# A minibinder at the acidic face of a PPPDE protein

A cysteine flanked by acidic residues marks this site on a PPPDE domain-containing protein from Pseudogymnoascus.

Target sequence: MPRLYIAMYEAGTGNYEHWALCVDGDGDNAPTIFEVSGEHGTFAKSAVQDEPESRLLHKRNIAVGEVNERDMPELLKVIDDAKVDNETTEWNCQDYVIEILETLYEECIIDEDDEEFKRGMKKAKDKYFGPL

Starting minibinder, 71 residues: SEPIEEMMNILQALVDYLKEQGMPVDEARAILRAMYRELKKEVQKEDGNLSEAIRKVIRTGFRALLRELEQ

The two are predicted to dock like this:
């Protein structure tokens, strides 16, 4: 079963960590990294197969559960349909990751009893950049 | 609530129909998910933001229907 995790990266010049949603590859295949990059007003989606730990400034991974292989097409559809909000000032790369994960949970792509998701989402939300 | 009961009744009827037609499981699941998304949007329009408790009831019911298709 493919694992999901949030890769977190040290802030470059900003005040918050960069987050990406990572999905394990099968066998020898690298994970796929789903994220937005850019700044407020110019965020753009990307999906790249790469090891998140080998990218500069990597800090940690937080496990957020598993997905049944049969549900992978639906997972990819959720990510493909995920909106990038370049209109809301406070919206950033962390919201992108959280909103996708919440949708996967609401649509039963992540099992409602997945304890790793529950613990991981709590850890991530405790690190979420909010009002200073 | 009545809108949520109606939603779940429609989804159950869809599951019954898809099983009766002998539709392949992967196709049936995709159709059920598409209907779930659309009906959830309609319920949210009528009742505004749903509480977490209500969202859990809807999600648990939907999970049960997905499992019924996989039998």

All structures here, and all verdicts on whether binding rises, falls or holds, are computed rather than measured.

On binder helix 2, R29, R33 and R37 pair with the target acids D71, E74 and E107. On helix 3, R55, R59 and R63 meet target E106, D111, E112 and D113, while F62 rests on the cysteine, target C108. Every replacement is in the binder, and each variant is made from the parent, the best design so far.

## Helix 2 and the surrounding charges

Problem: Is R29W/K40N/R63E an improvement or a regression over the parent?

Solution: A predicted regression, with no reliable placement on the target. W29 cannot form the salt bridge to target D71, and N40 shortens a lysine that grazes target E106. E63 puts an acid where arginine pairs with target D111, E112 and D113, so repulsion may contribute.

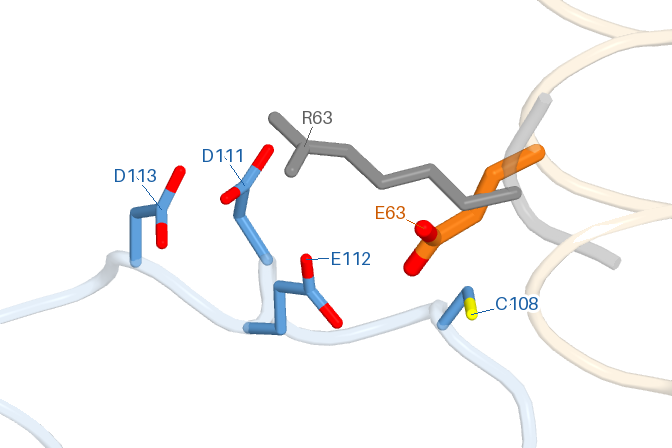
R63E is laid onto the parent's pose, with the old side chain gray, the new one orange, and target C108, D111, E112 and D113 blue. Each close-up shows one of several predicted models, with close polar atoms joined by dashes; the discussion ignores those that don't recur across predictions.

Problem: Does R37V/R59K/L66R favour or disfavour binding?

Solution: It is predicted to disfavour binding, and its pose is uncertain. Valine cannot reproduce the bridges from R37 to target E74 and E107. Lysine may imitate R59 poorly at target Y105, E106 and E112, while R66 adds charge near target C108.

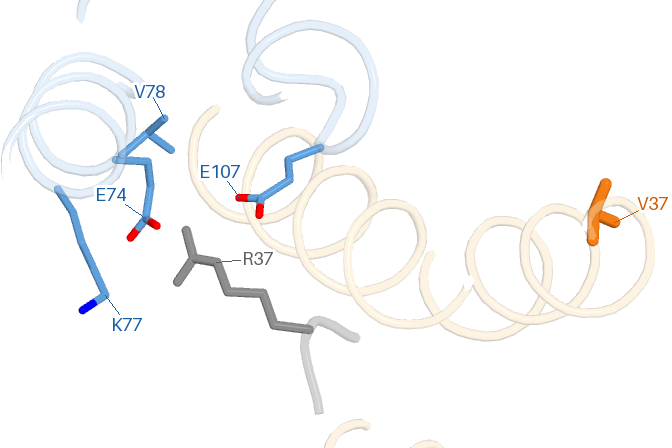
R37V is overlaid on the parent's pose beside target E74, K77 and E107.

Problem: How does R29K/R33K/E70Q rate as a modification?

Solution: Harmful, by prediction, with no dependable complex. Both lysines keep their charge but lack the broad guanidinium group that each arginine presents to target D71. Q70 also removes the charge that pairs with target R70, and any of these losses could matter.

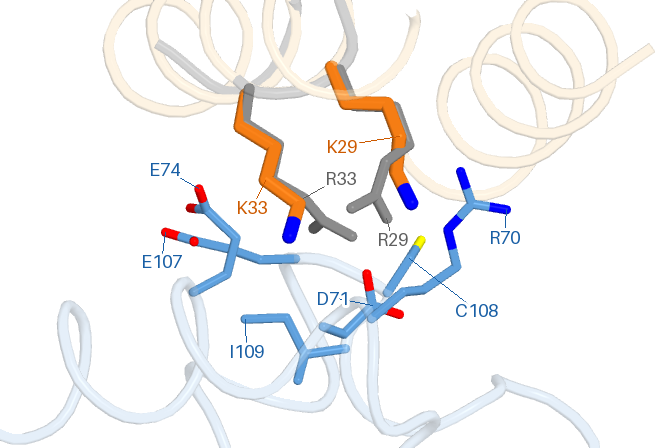
R33K and R29K appear on the parent's pose near target R70, D71, E74 and E107.

Problem: Any binding penalty from Y36M?

Solution: Yes, a predicted penalty, and this replacement alone leaves the pose unresolved. Y36 hydrogen-bonds to the backbone of target E106 and lies against target E107. Methionine has neither hydroxyl nor ring, which probably explains the loss.

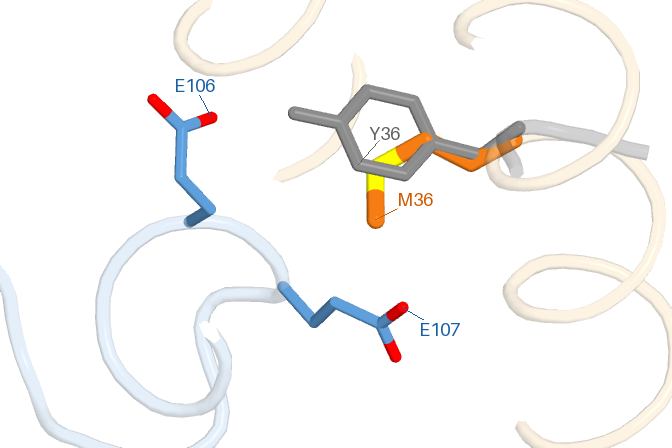
Y36M is shown with target E106 and E107.

Problem: Does R29E/R33K/R37M improve on the parent or regress?

Solution: It regresses in the prediction and finds no convincing orientation. E29 would face target D71 with like charge, M37 cannot bridge to target E74 and E107, and K33 offers fewer hydrogen-bond donors. Together they plausibly spoil the match between helix 2 and these acids.

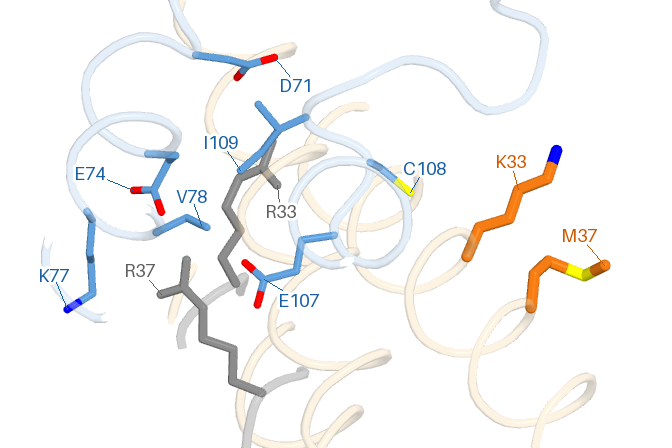
R37M and R33K are set on the parent's pose by target D71, E74 and E107.

Problem: Is binding favoured or disfavoured by V25I?

Solution: Neither; predicted binding is about the same, and the parent stays. V25 only brushes target R70, and isoleucine makes no lasting contact, so the extra carbon seems to have little to work with.

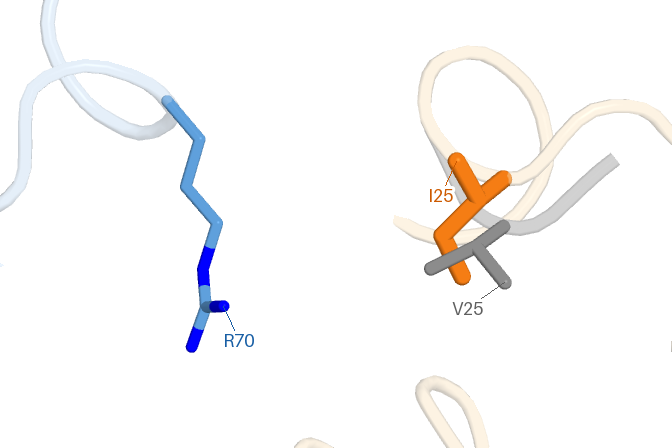
V25I is shown near target R70.

## Helix 3 and the cysteine loop

Problem: How should A30K/R59T/E70D be rated?

Solution: Most likely harmful, as modelled, with no trustworthy pose. Threonine is short and neutral, and probably cannot replace R59 against target Y105, E106, C108 and E112. The effects of K30, near target E74, and D70, opposite target R70, cannot be separated here.

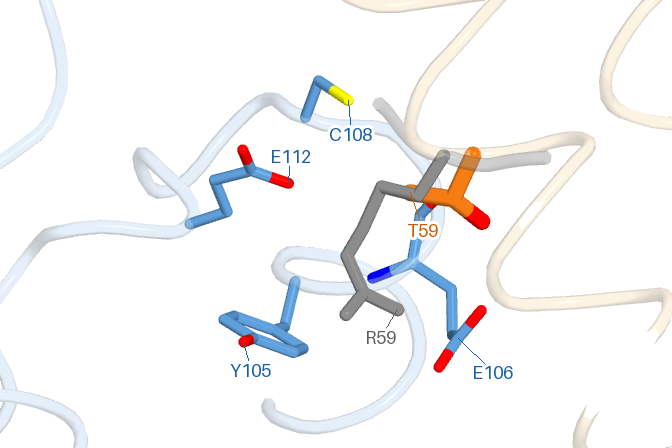
R59T is placed on the parent's pose among target Y105, E106, C108 and E112.

Problem: Does A30I/R59V/R63K carry a binding penalty?

Solution: Yes, a computed one, and the binding geometry is unclear. Valine forfeits the charge that links R59 to target E106 and E112, a plausible cause. However, I30 also adds bulk near target E74, and K63 alters the group facing the target's acidic loop.

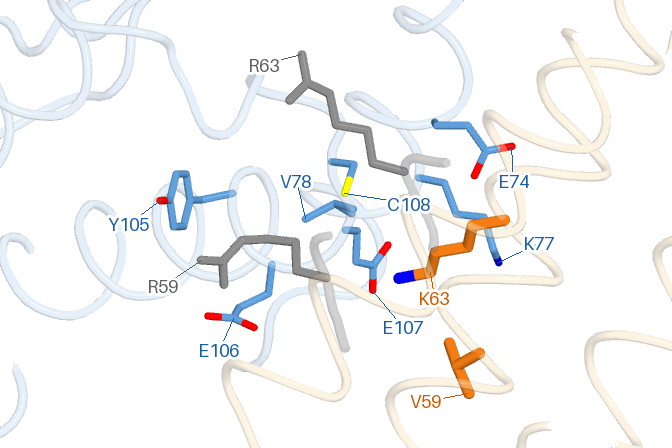
R59V and R63K are mapped onto the parent's pose, with target Y105, E106, E107 and C108 among the residues drawn.

Problem: In binding terms, is R29K/R63E/L66Y a step forward or back?

Solution: A predicted step back, without a settled pose. E63 again points an acid toward target D111, E112 and D113. Lysine facing target D71 or a bulky tyrosine near target C108 may share the blame.

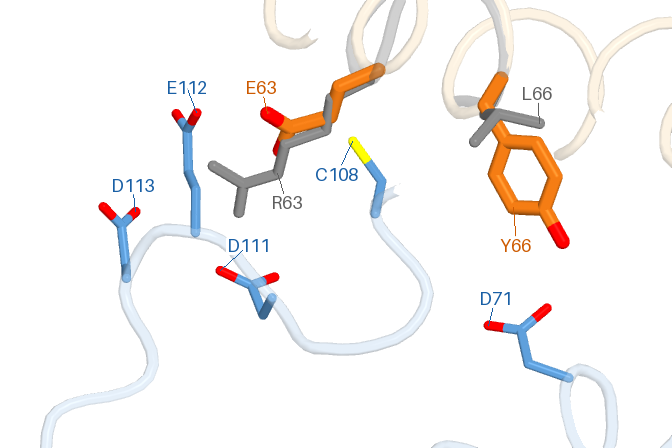
R63E and L66Y are superimposed on the parent's pose near target C108, D111, E112 and D113.

Problem: Does A30L/F62E/E70G work for or against binding?

Solution: Against it, according to the prediction, which yields no firm placement. E62 trades the ring on target C108 for a charge that is costly to bury. G70 gives up the bridge to target R70 and may loosen the helix, while L30 enlarges a side chain near target E74.

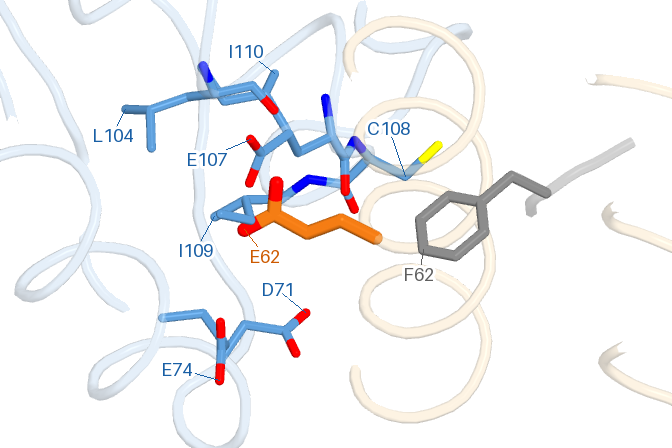
F62E is drawn on the parent's pose with target E107, C108 and I109.

Problem: What rating does R29G/A30R/R59E earn?

Solution: Harmful, as computed, with the pose in doubt. G29 removes the bridge to target D71, and E59 reverses the charge facing target E106 and E112. A new arginine near target E74 apparently cannot compensate.

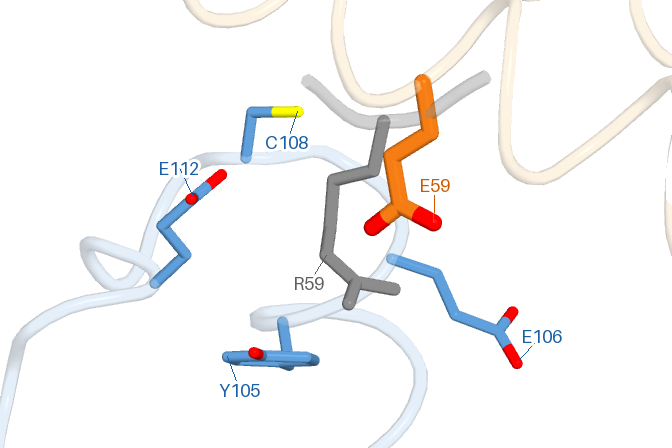
R59E is shown with target Y105, E106, C108 and E112.

Problem: Is there a binding cost to R63Q?

Solution: None; it brings a large predicted bonus and becomes the parent. The salt bridges to target D111, E112 and D113 give way to glutamine packing against target C108. Binder R33 gains a hydrogen bond to the backbone of target C108 and contact with target I109, while binder K56 meets target E112. A smaller, neutral side chain may let both helices seat better, outweighing exposed salt bridges that compete with water.

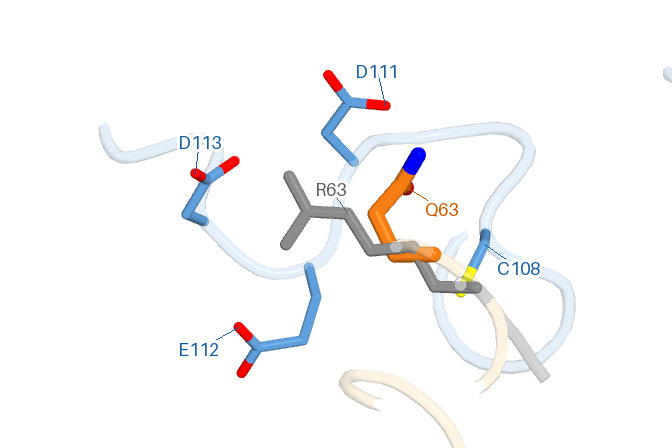
R63Q is shown beside target C108, D111, E112 and D113.

## The rim and the scaffold behind it

Problem: Is I10N/M23V/E70D an improvement or a regression?

Solution: A predicted improvement, and all three replacements are carried forward. The shorter D70 keeps the bridge to target R70, while positions 10 and 23 have no steady target contact before or after. Binder K40 gains a bridge to target E107, and binder R33 leaves target I109. The contacts do not reveal which replacement helps.

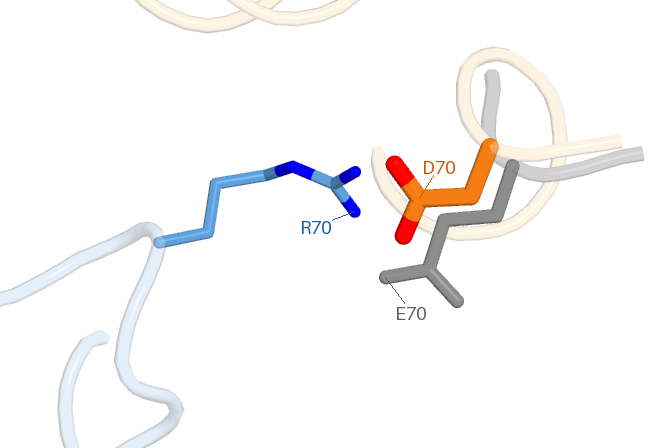
E70D is shown opposite target R70.

Problem: Does L66V favour or disfavour binding?

Solution: It strongly disfavours predicted binding. Leucine only skims target C108, and valine loses that touch. Binder Y36 and Q63 gain packing on the target's cysteine loop, but binder R55 loses its bridge to target E106. The interface may shift, although so faint an original contact hardly explains so large a drop.

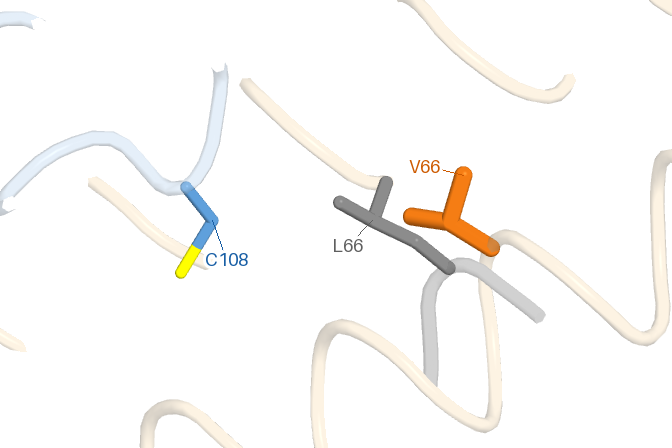
L66V is shown near target C108.

Problem: How does R33H rate?

Solution: Very harmful, by prediction, with no secure pose. R33 bridges to target D71, leans on target E74 and hydrogen-bonds to the backbone of target E107 and C108. Histidine, shorter and mostly uncharged, probably cannot span these partners.

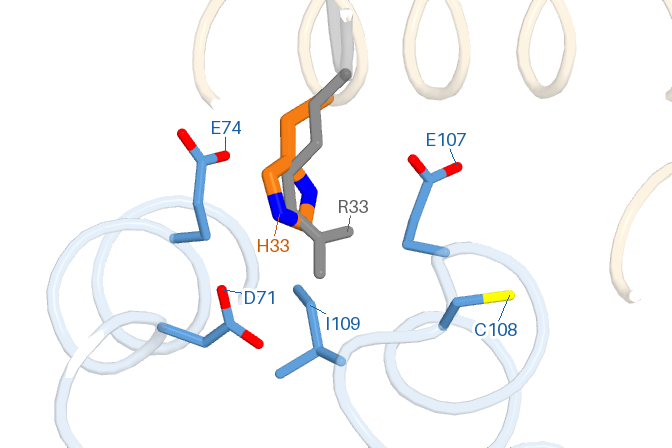
R33H is laid onto the parent's pose amid target D71, E74, E107 and C108.

Problem: Any penalty from E5D/I31Q/I54Q?

Solution: None; it is a predicted bonus, and this variant becomes the parent. None of these positions steadily touches the target in either form. Binder R55 gains packing on target E106, while binder K56 loses its packing and R59 its bridge at target E112. The helices may settle differently, but the contacts leave the gain unexplained.

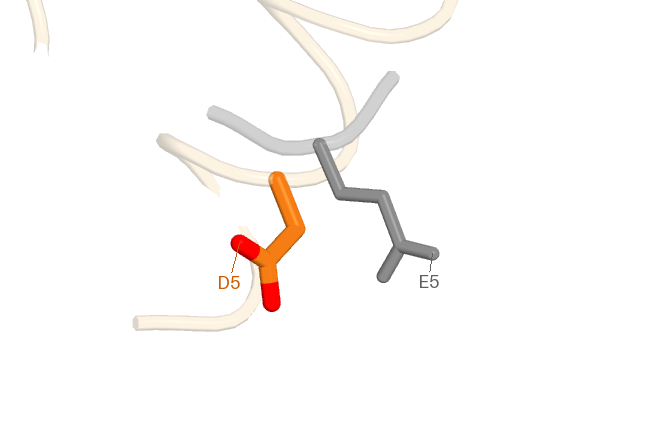
E5D is shown with no target residue close enough to draw.

## Around target E106 and E107

Problem: Does R55Q advance or set back binding?

Solution: It sets predicted binding back. R55 both presses against target E106 and pairs with its charge, whereas glutamine scarcely reaches it. Binder K40 picks up a bridge to that glutamate, apparently too little to make up the difference.

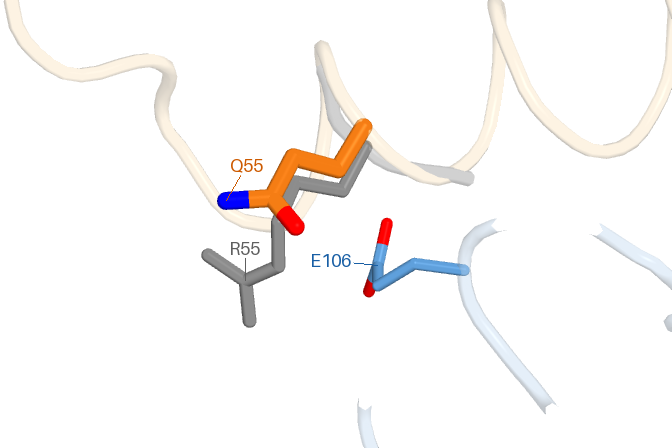
R55Q is shown beside target E106.

Problem: Does R33I/K40H/K56H help or hinder binding?

Solution: It is expected to hinder binding greatly, and no credible pose emerges. The isoleucine side chain can neither bridge to target D71 nor hydrogen-bond to the backbone of target E107. That is a likely cause, though the histidines, replacing lysines near target E106 and K118, may contribute.

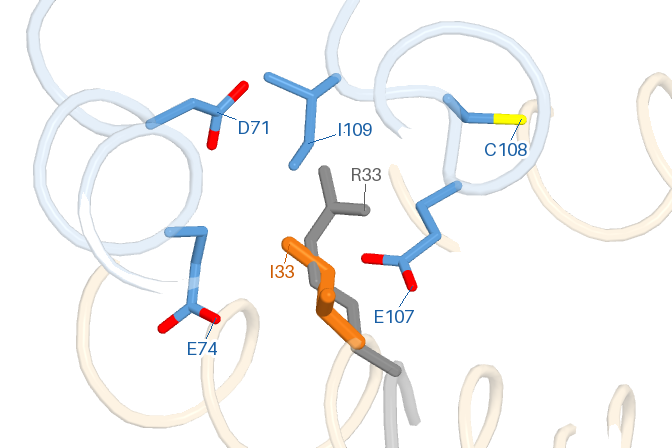
R33I is shown with target D71, E74, E107 and C108.

Problem: How does R33H/R55K/D70R rate as a modification?

Solution: Most likely very harmful, as modelled. H33 still lies against target E74 but lacks the arginine's polar bonds, and K55 only grazes target E106 despite keeping its charge. Arginine at binder position 70 loses the bridge to target R70 and merely brushes target N68. These losses probably add up.

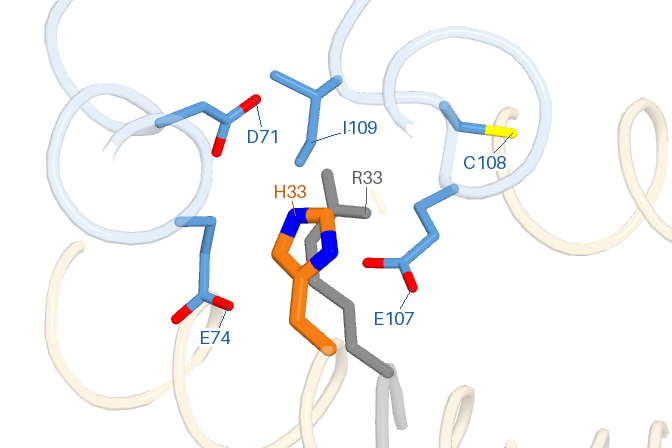
R33H is shown near target D71, E74, E107 and C108.

## The whole interface

The best design carries E5D/I10N/M23V/I31Q/I54Q/R63Q/E70D. It is predicted to bind far better than the start, and its interface is modelled with confidence.

Final sequence: SEPIDEMMNNLQALVDYLKEQGVPVDEARAQLRAMYRELKKEVQKEDGNLSEAQRKVIRTGFQALLRELDQ

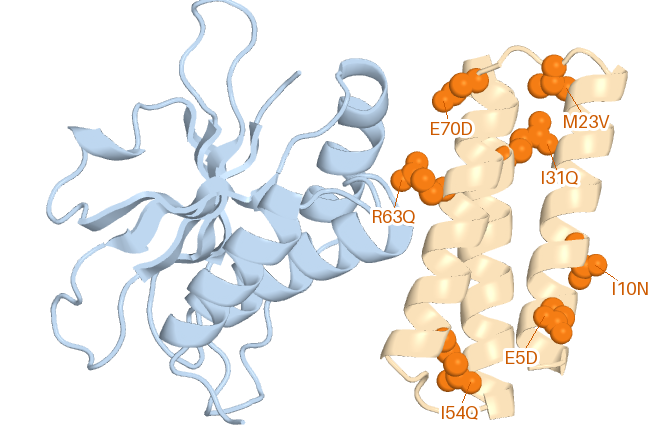
The final complex has the target in pale blue and the binder in pale orange, with side chains that differ from the start as orange spheres.

The predictions favour long arginines facing the target's acidic helices. Binder R33 links target D71, E74 and the E107 backbone, and binder R55 holds target E106; single replacements support both. Binder R29, R37 and R59 bridge to the same stretch of acids, though they are changed only in combination. At the rim, binder R67 pairs with target D111 and D113, and an acid at binder position 70 complements target R70.

Near the cysteine, the predictions favour uncharged side chains that fit: binder Y36 bonded to the target backbone, F62 against target E107 and C108, leucine over valine at 66, and glutamine over arginine at 63. They argue against shortening R33 or R55 and against losing the tyrosine. Less certainly, they also discourage acids at binder positions 59, 62 and 63, and treating lysine as a substitute for arginine.